The starting design was an antibody Fv modelled against the N-terminal end and neighbouring helices of a DUF6953 family protein from Enterobacterales (possibly just one domain of it). Nothing was measured: every structure and outcome here came from computation.

Target sequence: MPTIDDVAEWMKSELDKSNRLYQETTVYKIKPLFGEVFVYTNANGNFSIDKKVLNKFKKLTGDYVIWE

Starting design: VH: EVQLVESGGGLVQPGGSLRLSCAASGFDFSKYPMHWVRQAPGKGLEWVAYINPKDGNTYYADSVKGRFTISADTSKNTAYLQMNSLRAEDTAVYYCARDNGDYDDDDSAMAYWGQGTLVTVSS VL: DIQMTQSPSSLSASVGDRVTITCRASQSVFSRLAWYQQKPGKAPKLLIYSVSSLQSGVPSRFSGSRSGTDFTLTISSLQPEDFATYYCQQDFGASITFGQGTKVEIK

The two are predicted to dock like this:
């Protein structure tokens, strides 16, 4: 079954294809592809990508990716 | 020694129900995900379902969604497969298997298997 | 679902032969690929996980490799106990799929 690293590697692959990822849209792809364990409901009531996944993704992409 | 023993297989009519059990020993049952994998006579392996006892998370093959339910009872070290609305194509040997890891383990794989229990769905 | 296509469906080989079995994924599964051996009347046995990592107790004549979405299991010198059916398996997404199997028979 999918791991934290699998989801992060998939995100990197998607970023490499499109040069841009938006958390708001990416989270809705993660849930059906990998399952609900990789998303959570944030303080605003919106779905967000799991923090371990995001931390791994930031390590894979280094300083070239800006988070806003 | 890790051991998995399936039970509860048998002959059942189409539309019927059956519950399989996977009795586990030799490891901390609450720490490892469990799978059901089936094999129709003379055919290949088909994954059926997954449960992580740590958080209760489940996954199902599309062919069984809505009909089968995987569960775990950590107090009994036992995983279950509740099979409802059985069809002839559900006829198979059903294996339970233990995964070696979960979401944090890239080296996870089904390393330990039971010997299987036969389910026959026939009129 | 990610489809796994094995080739060949069966093969005949002699003891000592080098045997190669391939598996193609319908999309990238990254390194989420395992190989299993199954003998008649027995449960499957894990051989290789994460493409190329040998499971404990598995002889070193078994090896795995990847080129893109093509994966290969190699038995460097076939032994009598290696006559079995072999399955590849991916577990990248929210579902697991096996290849259809490759039966290795004595020539």
């Amino acid at each position: 079954m999918p791991t934290i690293d699998d989801v992060a590697e998939w995100m990197k692959s998607e970023l490499d294809k499109s040069n841009r990822l938006y958390q708001e849209t990416t989270v809705y792809k993660i849930k059906p592809l990998f399952g609900e364990v990789f998303v959570y409901t944030n303080a605003n009531g919106n779905f967000s990508i799991d923090k371990k996944v995001l931390n791994k993704f930031k390590k894979l992409t280094g300083d070239y990716v800006i988070w806003e | 020694e890790v051991q998995l023993v399936e039970s509860g297989g048998g002959l059942v009519q189409p539309g019927g129900s059956l519950r399989l059990s996977c009795a586990a020993s030799g490891f901390d049952f609450s720490k490892y995900p469990m799978h059901w994998v089936r094999q129709a006579p003379g055919k290949g392996l088909e994954w059926v379902a997954y449960i992580n006892p740590k958080d209760g998370n489940t996954y199902y093959a599309d062919s069984v969604k809505g009909r089968f339910t995987i569960s775990a009872d950590t107090s009994k070290n036992t995983a279950y497969l509740q099979m409802n609305s059985l069809r002839a194509e559900d006829t198979a040997v059903y294996y339970c298997a233990r995964d070696n890891g979960d979401y944090d383990d890239d080296d996870s794989a089904m390393a330990y298997w039971g010997q299987g229990t036969l389910v026959t769905v026939s009129s | 679902d990610i489809q796994m296509t094995q080739s060949p469906s069966s093969l005949s080989a002699s003891v000592g032969d080098r045997v190669t079995i391939t598996c193609r994924a319908s999309q990238s599964v990254f390194s989420r690929l395992a190989w299993y051996q199954q003998k008649p009347g027995k449960a499957p046995k894990l051989l290789i996980y994460s493409v190329s990592s040998l499971q404990s107790g598995v002889p070193s004549r078994f090896s795995g490799s990847r080129s893109g979405t093509d994966f290969t299991l190699t038995i460097s010198s076939l032994q009598p106990e290696d006559f079995a059916t072999y399955y590849c398996q991916q577990d990248f997404g929210a579902s697991i799929t096996f290849g259809q199997g490759t039966k290795v028979e004595i020539k």

Binder residues carry the prefix H: (heavy) or L: (light) and are numbered sequentially along each chain. Target residues have no prefix.

The target's M1 lay among H:H35, H:W47, H:Y50, H:Y59 and L:I96, while L:R32 and L:D91 hydrogen-bonded to its backbone. CDR-H3 reached T3, I4, D5, V37, F38 and K52. The light-chain loops covered the helical residues D6, E9, W10, S13, L33 and F34. This design served as the current lead until a variant improved on it.

## Trial 1: H:50 and L:30

One would expect the variant with Y to R at H:50 and F to Y at L:30 to bind far more weakly than the current lead. H:Y50 in CDR-H2 had rested against M1, and L:F30 in CDR-L1 against E9, W10 and S13. The variant could not be placed reliably and was dropped. A charge beside methionine or a hydroxyl near tryptophan may have been unwelcome, but the two were not separated.

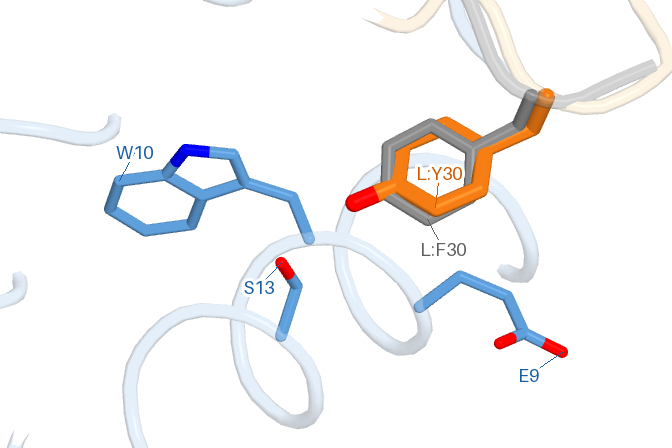
F to Y at L:30 near E9, W10 and S13, overlaid on the earlier pose, with the old side chain gray, the new one orange and target residues blue. Here and below, any dashes link polar atoms that lie close in one sampled model; the text counts only contacts that most of the models share.

## Trial 2: H:104 and H:106

When D to E at H:104 and D to W at H:106 were made in CDR-H3, predicted affinity fell sharply. H:D104 had formed a salt bridge with K52. H:D106 had hydrogen-bonded to T3 and touched D5, despite sitting near the like charges of D5 and D6. No dependable pose emerged. Any relief of repulsion may have been outweighed by tryptophan's bulk or the longer acid's altered reach.

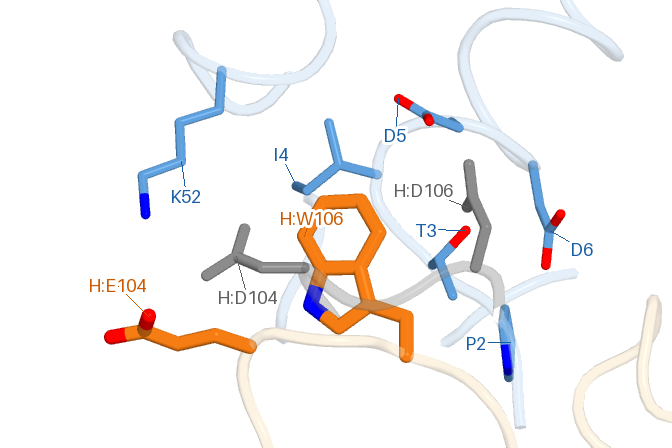
D to E at H:104 and D to W at H:106, overlaid on the earlier pose near T3, D5, D6 and K52.

## Trial 3: L:92

Edited by F to I at L:92, the binder was predicted to bind much less strongly. This CDR-L3 ring had lain against D6, W10 and F34, and without it the model found no convincing arrangement. Isoleucine is also hydrophobic, so the loss suggested a need for a broad, flat side chain beside the target's aromatics.

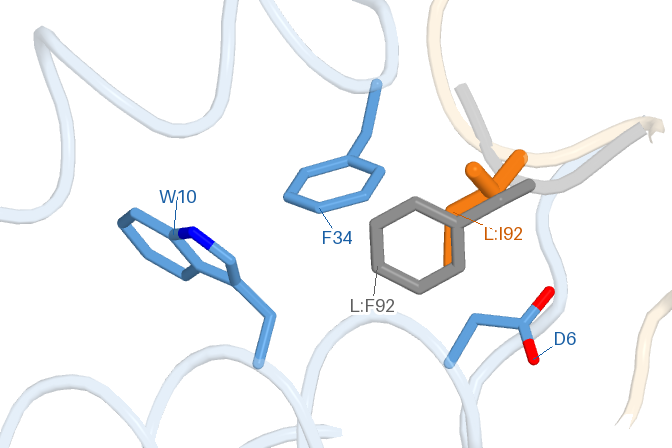
F to I at L:92, overlaid on the earlier pose near D6, W10 and F34.

## Trial 4: L:32

The variant with R to F at L:32 would be expected to bind far more weakly than the current lead. In CDR-L1, L:R32 had touched D6, formed a salt bridge with it and hydrogen-bonded to the M1 backbone. Phenylalanine offers neither charge nor a side-chain donor, which probably explained why the pose became uncertain.

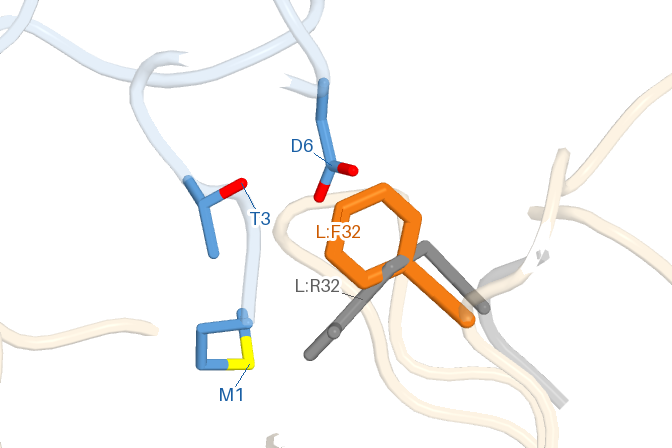
R to F at L:32, overlaid on the earlier pose near M1, T3 and D6.

## Trial 5: H:50 and H:59

With Y to T at H:50 and Y to K at H:59, computed affinity dropped steeply. Both CDR-H2 tyrosines had contacted M1, and H:Y59 had also touched F34 and hydrogen-bonded to its backbone. The variant had no trustworthy pose. Removing both rings plausibly stripped cover from the methionine, though either substitution could have been responsible.

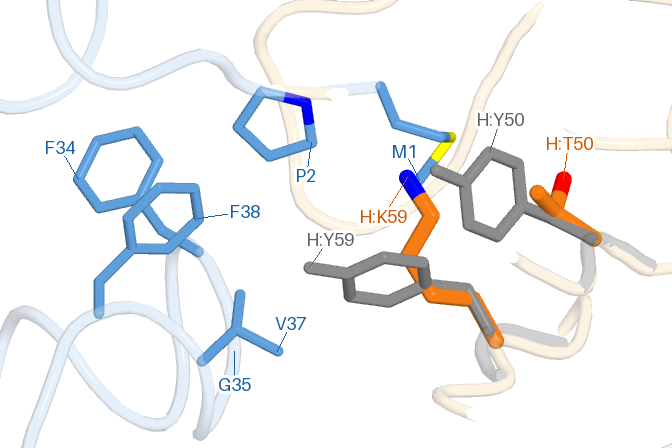
Y to T at H:50 and Y to K at H:59, overlaid on the earlier pose near M1, F34 and V37.

## Trial 6: H:55 and H:103

Given D to E at H:55 and Y to T at H:103, the binder was modelled as binding much less strongly. H:D55 in CDR-H2 had only grazed V37. H:Y103 in CDR-H3 had lain against V37 and F38 and shared a backbone-to-backbone hydrogen bond with I4. No reliable complex resulted. Losing the ring on that hydrophobic patch seemed the likelier cause, but it was not tested alone.

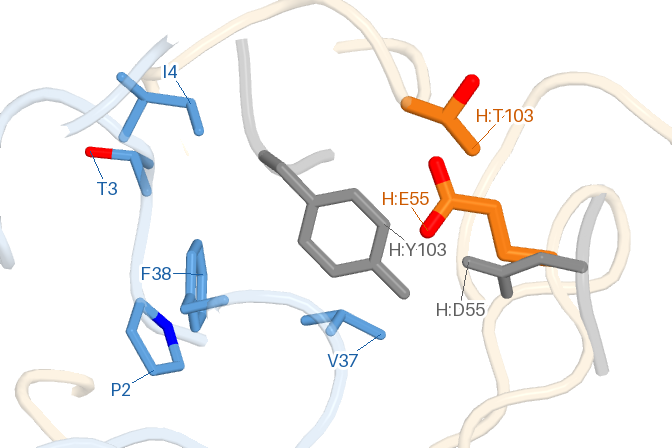
D to E at H:55 and Y to T at H:103, overlaid on the earlier pose near I4, V37 and F38.

## Trial 7: H:59 and L:96

One would expect Y to V at H:59 with I to S at L:96 to weaken binding greatly. H:Y59 had contacted M1 and F34, and L:I96 in CDR-L3 had met M1 too. The model could not settle on a pose. Both replacements were smaller, and serine is polar, so together they may have left the methionine poorly enclosed.

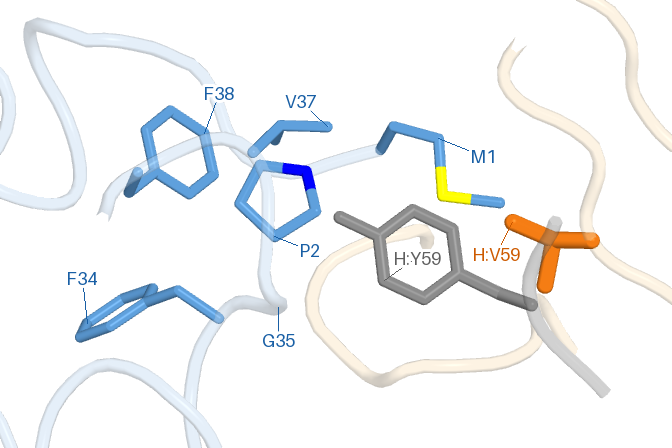
Y to V at H:59, with M1, F34, G35 and V37.

## Trial 8: L:32 and L:93

Where R to K at L:32 and G to S at L:93 were made, predicted affinity was roughly preserved. L:K32 kept arginine's contacts, including the D6 salt bridge and the hydrogen bond to the M1 backbone, suggesting that a flexible cation suited this spot. In CDR-L3, L:G93 had brushed M1, P2, L33 and F34, whereas serine brushed only P2 and L33.

Elsewhere L:D91 gained packing against M1, while H:N57 lost its packing on V37 and H:Y59 its packing on F34. Neither substitution was carried forward.

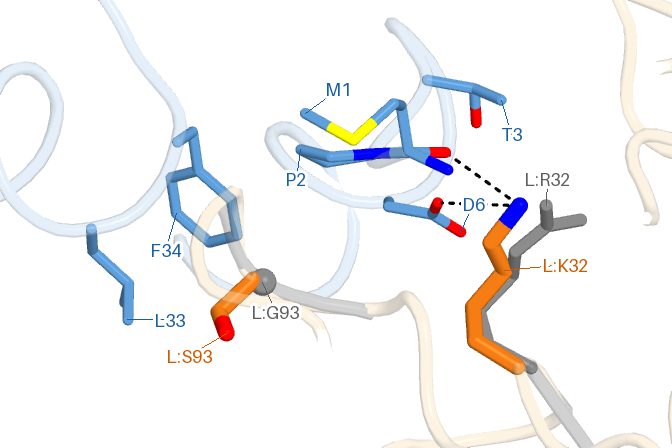
R to K at L:32 and G to S at L:93, with M1, P2, D6, L33 and F34.

## Trial 9: L:94

Once edited by A to Y at L:94, the binder was predicted to hold the target far less strongly. This CDR-L3 alanine had sat against F34, its backbone hydrogen-bonded to that of L33. The variant's placement was unreliable. Such a close backbone approach probably left no room for a large ring.

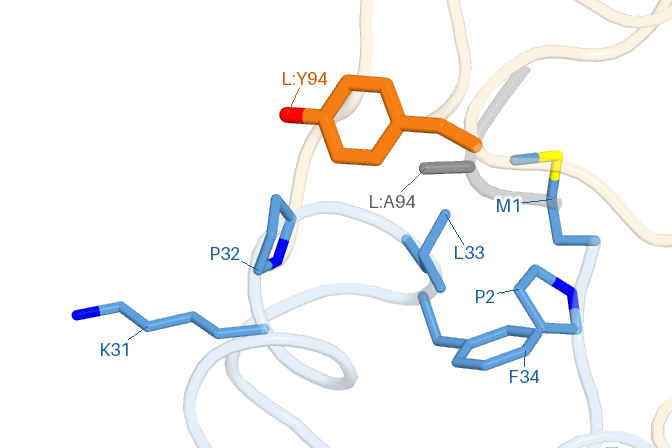
A to Y at L:94, overlaid on the earlier pose near P32, L33 and F34.

## Trial 10: H:59 and H:105

The variant with Y to D at H:59 and D to G at H:105 would be expected to bind far more weakly than the current lead. H:Y59 had bridged M1 and F34, while H:D105 in CDR-H3 had scarcely reached T3. No credible pose was found. An acid may have suited those nonpolar neighbours poorly, or glycine may have loosened the loop.

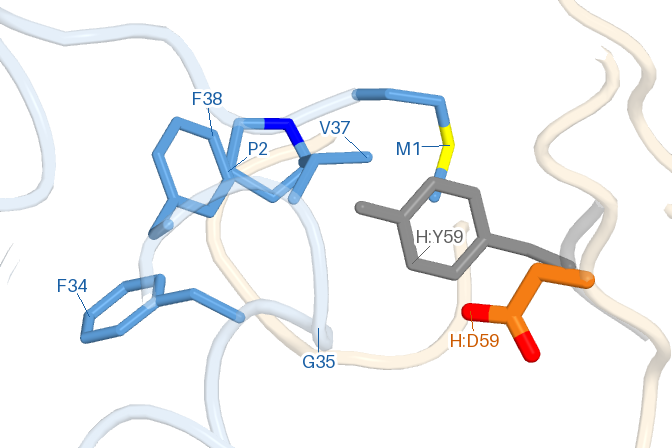
Y to D at H:59, overlaid on the earlier pose near M1, F34 and G35.

## Trial 11: H:50

When Y to F was made at H:50, modelled affinity plunged. Only a hydroxyl was removed, yet the pose was no longer dependable. The tyrosine's packing against M1 did not explain this, since phenylalanine keeps the ring. With arginine and threonine also faring poorly in paired substitutions, the position appeared to need tyrosine specifically.

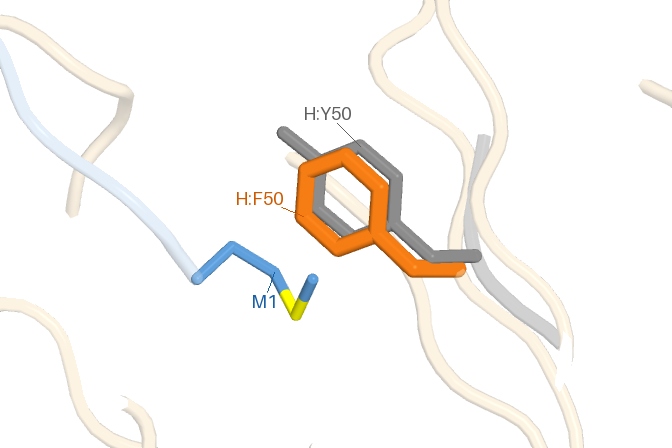
Y to F at H:50, beside M1.

## Trial 12: H:57 and H:108

With N to I at H:57 and S to N at H:108, the binder was predicted to bind more strongly. In CDR-H2, isoleucine kept asparagine's contact with V37, arguably a better nonpolar match. In CDR-H3, H:S108 had only skimmed M1 and T3, whereas the longer asparagine hydrogen-bonded to the M1 backbone.

L:D91 gained packing against M1, and H:Y59 lost both its packing and its hydrogen bond with F34. Neither substitution could be credited alone, and both were carried into the current lead.

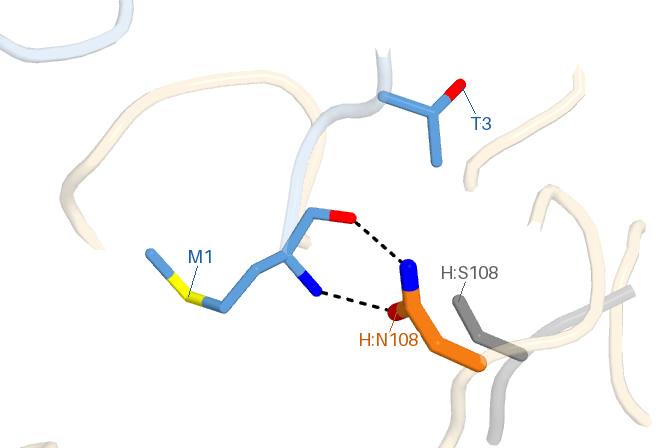
S to N at H:108, with M1 and T3.

## Trial 13: L:93

One would expect the variant with G to A at L:93 to bind far more tightly than the current lead. Glycine had lightly touched M1, P2, L33 and F34, and alanine just grazed P2 and L33, so local contacts did not explain the gain. Elsewhere, H:I57 now also met E36, and H:N108 packed against M1.

The methyl group may have steadied CDR-L3 and adjusted the overall fit. Serine had brought no such gain, but it is polar and came with another substitution in an earlier background. The alanine variant became the current lead.

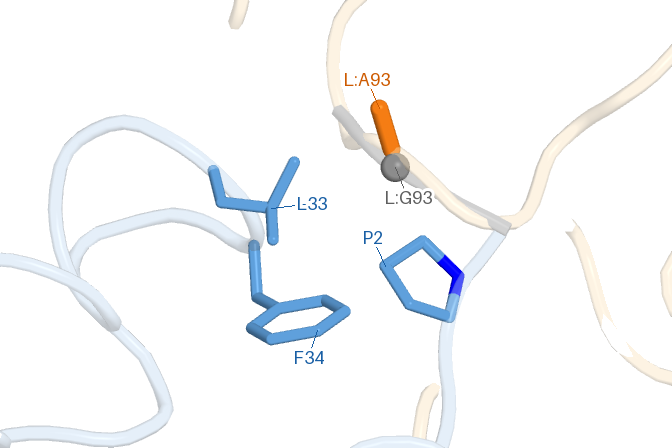
G to A at L:93, with P2, L33 and F34.

## Trial 14: H:103 and L:30

Where Y to G at H:103 and F to H at L:30 were made, predicted affinity fell a long way. In the current lead, H:Y103 had covered I4, V37 and F38, and L:F30 had covered E9, W10 and S13. The variant lacked a reliable pose. Glycine removed a whole side chain and histidine made a ring more polar, so either patch could have suffered.

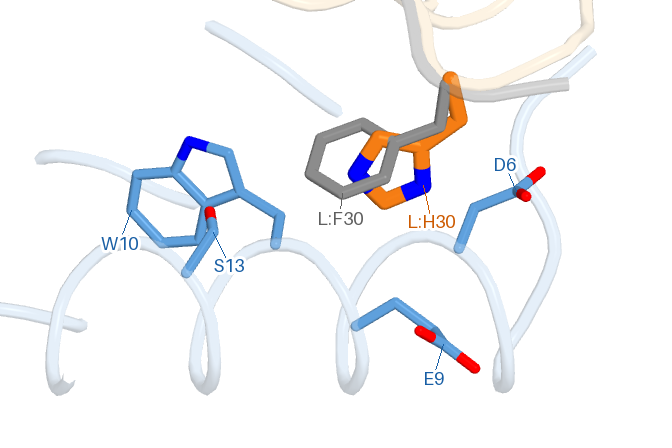
F to H at L:30, with D6, E9, W10 and S13.

## Trial 15: L:32

Edited by R to Y at L:32, the binder was computed to bind much less strongly. The arginine had engaged D6 and the M1 backbone, and the tyrosine variant could not be positioned with confidence. Tyrosine can donate a hydrogen bond but cannot form the salt bridge. Taken with phenylalanine and lysine, this pointed to a need for positive charge on a slender side chain.

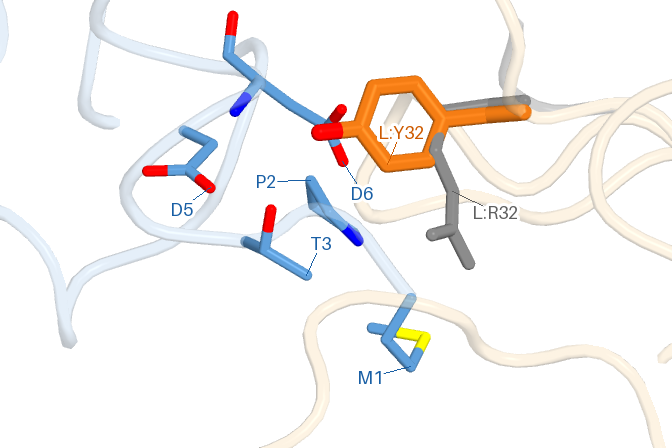
R to Y at L:32, overlaid on the earlier pose near M1, D5 and D6.

## Trial 16: H:99

The variant with D to E at H:99 would be expected to bind far more weakly than the current lead. This CDR-H3 aspartate had made only marginal contact with M1, which did not account for the loss of a dependable pose. The extra methylene might have crowded M1 or disturbed the base of the loop.

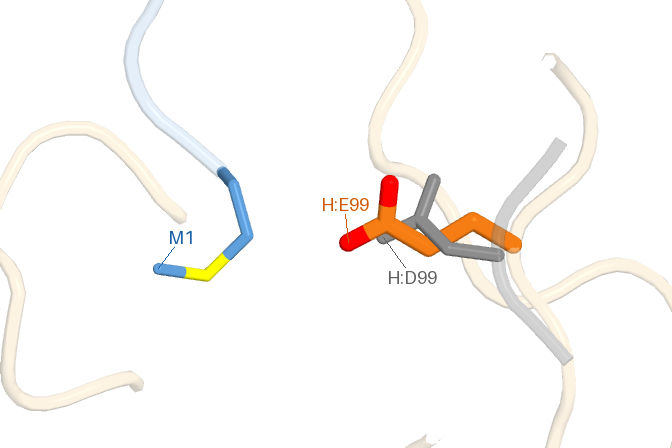
D to E at H:99, overlaid on the earlier pose near M1.

## Trial 17: H:103 and L:92

With Y to G at H:103 and F to M at L:92, predicted affinity dropped heavily. These rings had covered I4, V37 and F38, and D6, W10 and F34, respectively. No convincing complex remained. The result fitted a preference for aromatics at both sites, though it could not show whether methionine alone was tolerable.

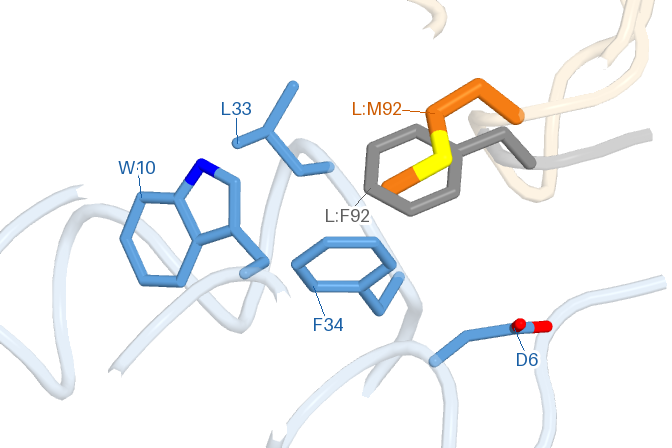
F to M at L:92, with D6, W10, L33 and F34.

## The resulting design and the target's preferences

The best design was that of trial 13, carrying N to I at H:57, S to N at H:108 and G to A at L:93. It was predicted to bind far better than the starting design, although its modelled interface was only moderately confident.

Final design: VH: EVQLVESGGGLVQPGGSLRLSCAASGFDFSKYPMHWVRQAPGKGLEWVAYINPKDGITYYADSVKGRFTISADTSKNTAYLQMNSLRAEDTAVYYCARDNGDYDDDDNAMAYWGQGTLVTVSS VL: DIQMTQSPSSLSASVGDRVTITCRASQSVFSRLAWYQQKPGKAPKLLIYSVSSLQSGVPSRFSGSRSGTDFTLTISSLQPEDFATYYCQQDFAASITFGQGTKVEIK

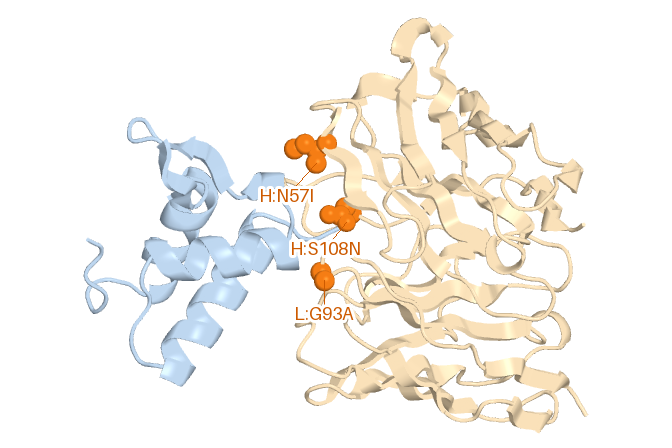
The whole final complex, with the target pale blue, the binder pale orange and side chains that differ from the start as orange spheres.

The predictions favored enclosing M1 with H:H35, H:Y50, H:Y59 and L:I96, while L:R32, L:D91 and H:N108 hydrogen-bonded to its backbone. They favored a cation at L:32 facing D6, phenylalanine at L:92 against W10 and F34, and alanine at L:93 and L:94. Support for the rings at H:59, H:103 and L:30, the acids at H:104 and H:106, and H:I57, H:N108 and L:I96 came only from paired substitutions.

The changes to avoid, according to the predictions, were an aromatic at L:32, bulk at L:94, a branched aliphatic at L:92, and even the seemingly mild Y to F at H:50 or D to E at H:99. Overall they favored keeping the aromatic and charged anchors and making modest changes at lightly engaged positions beside them.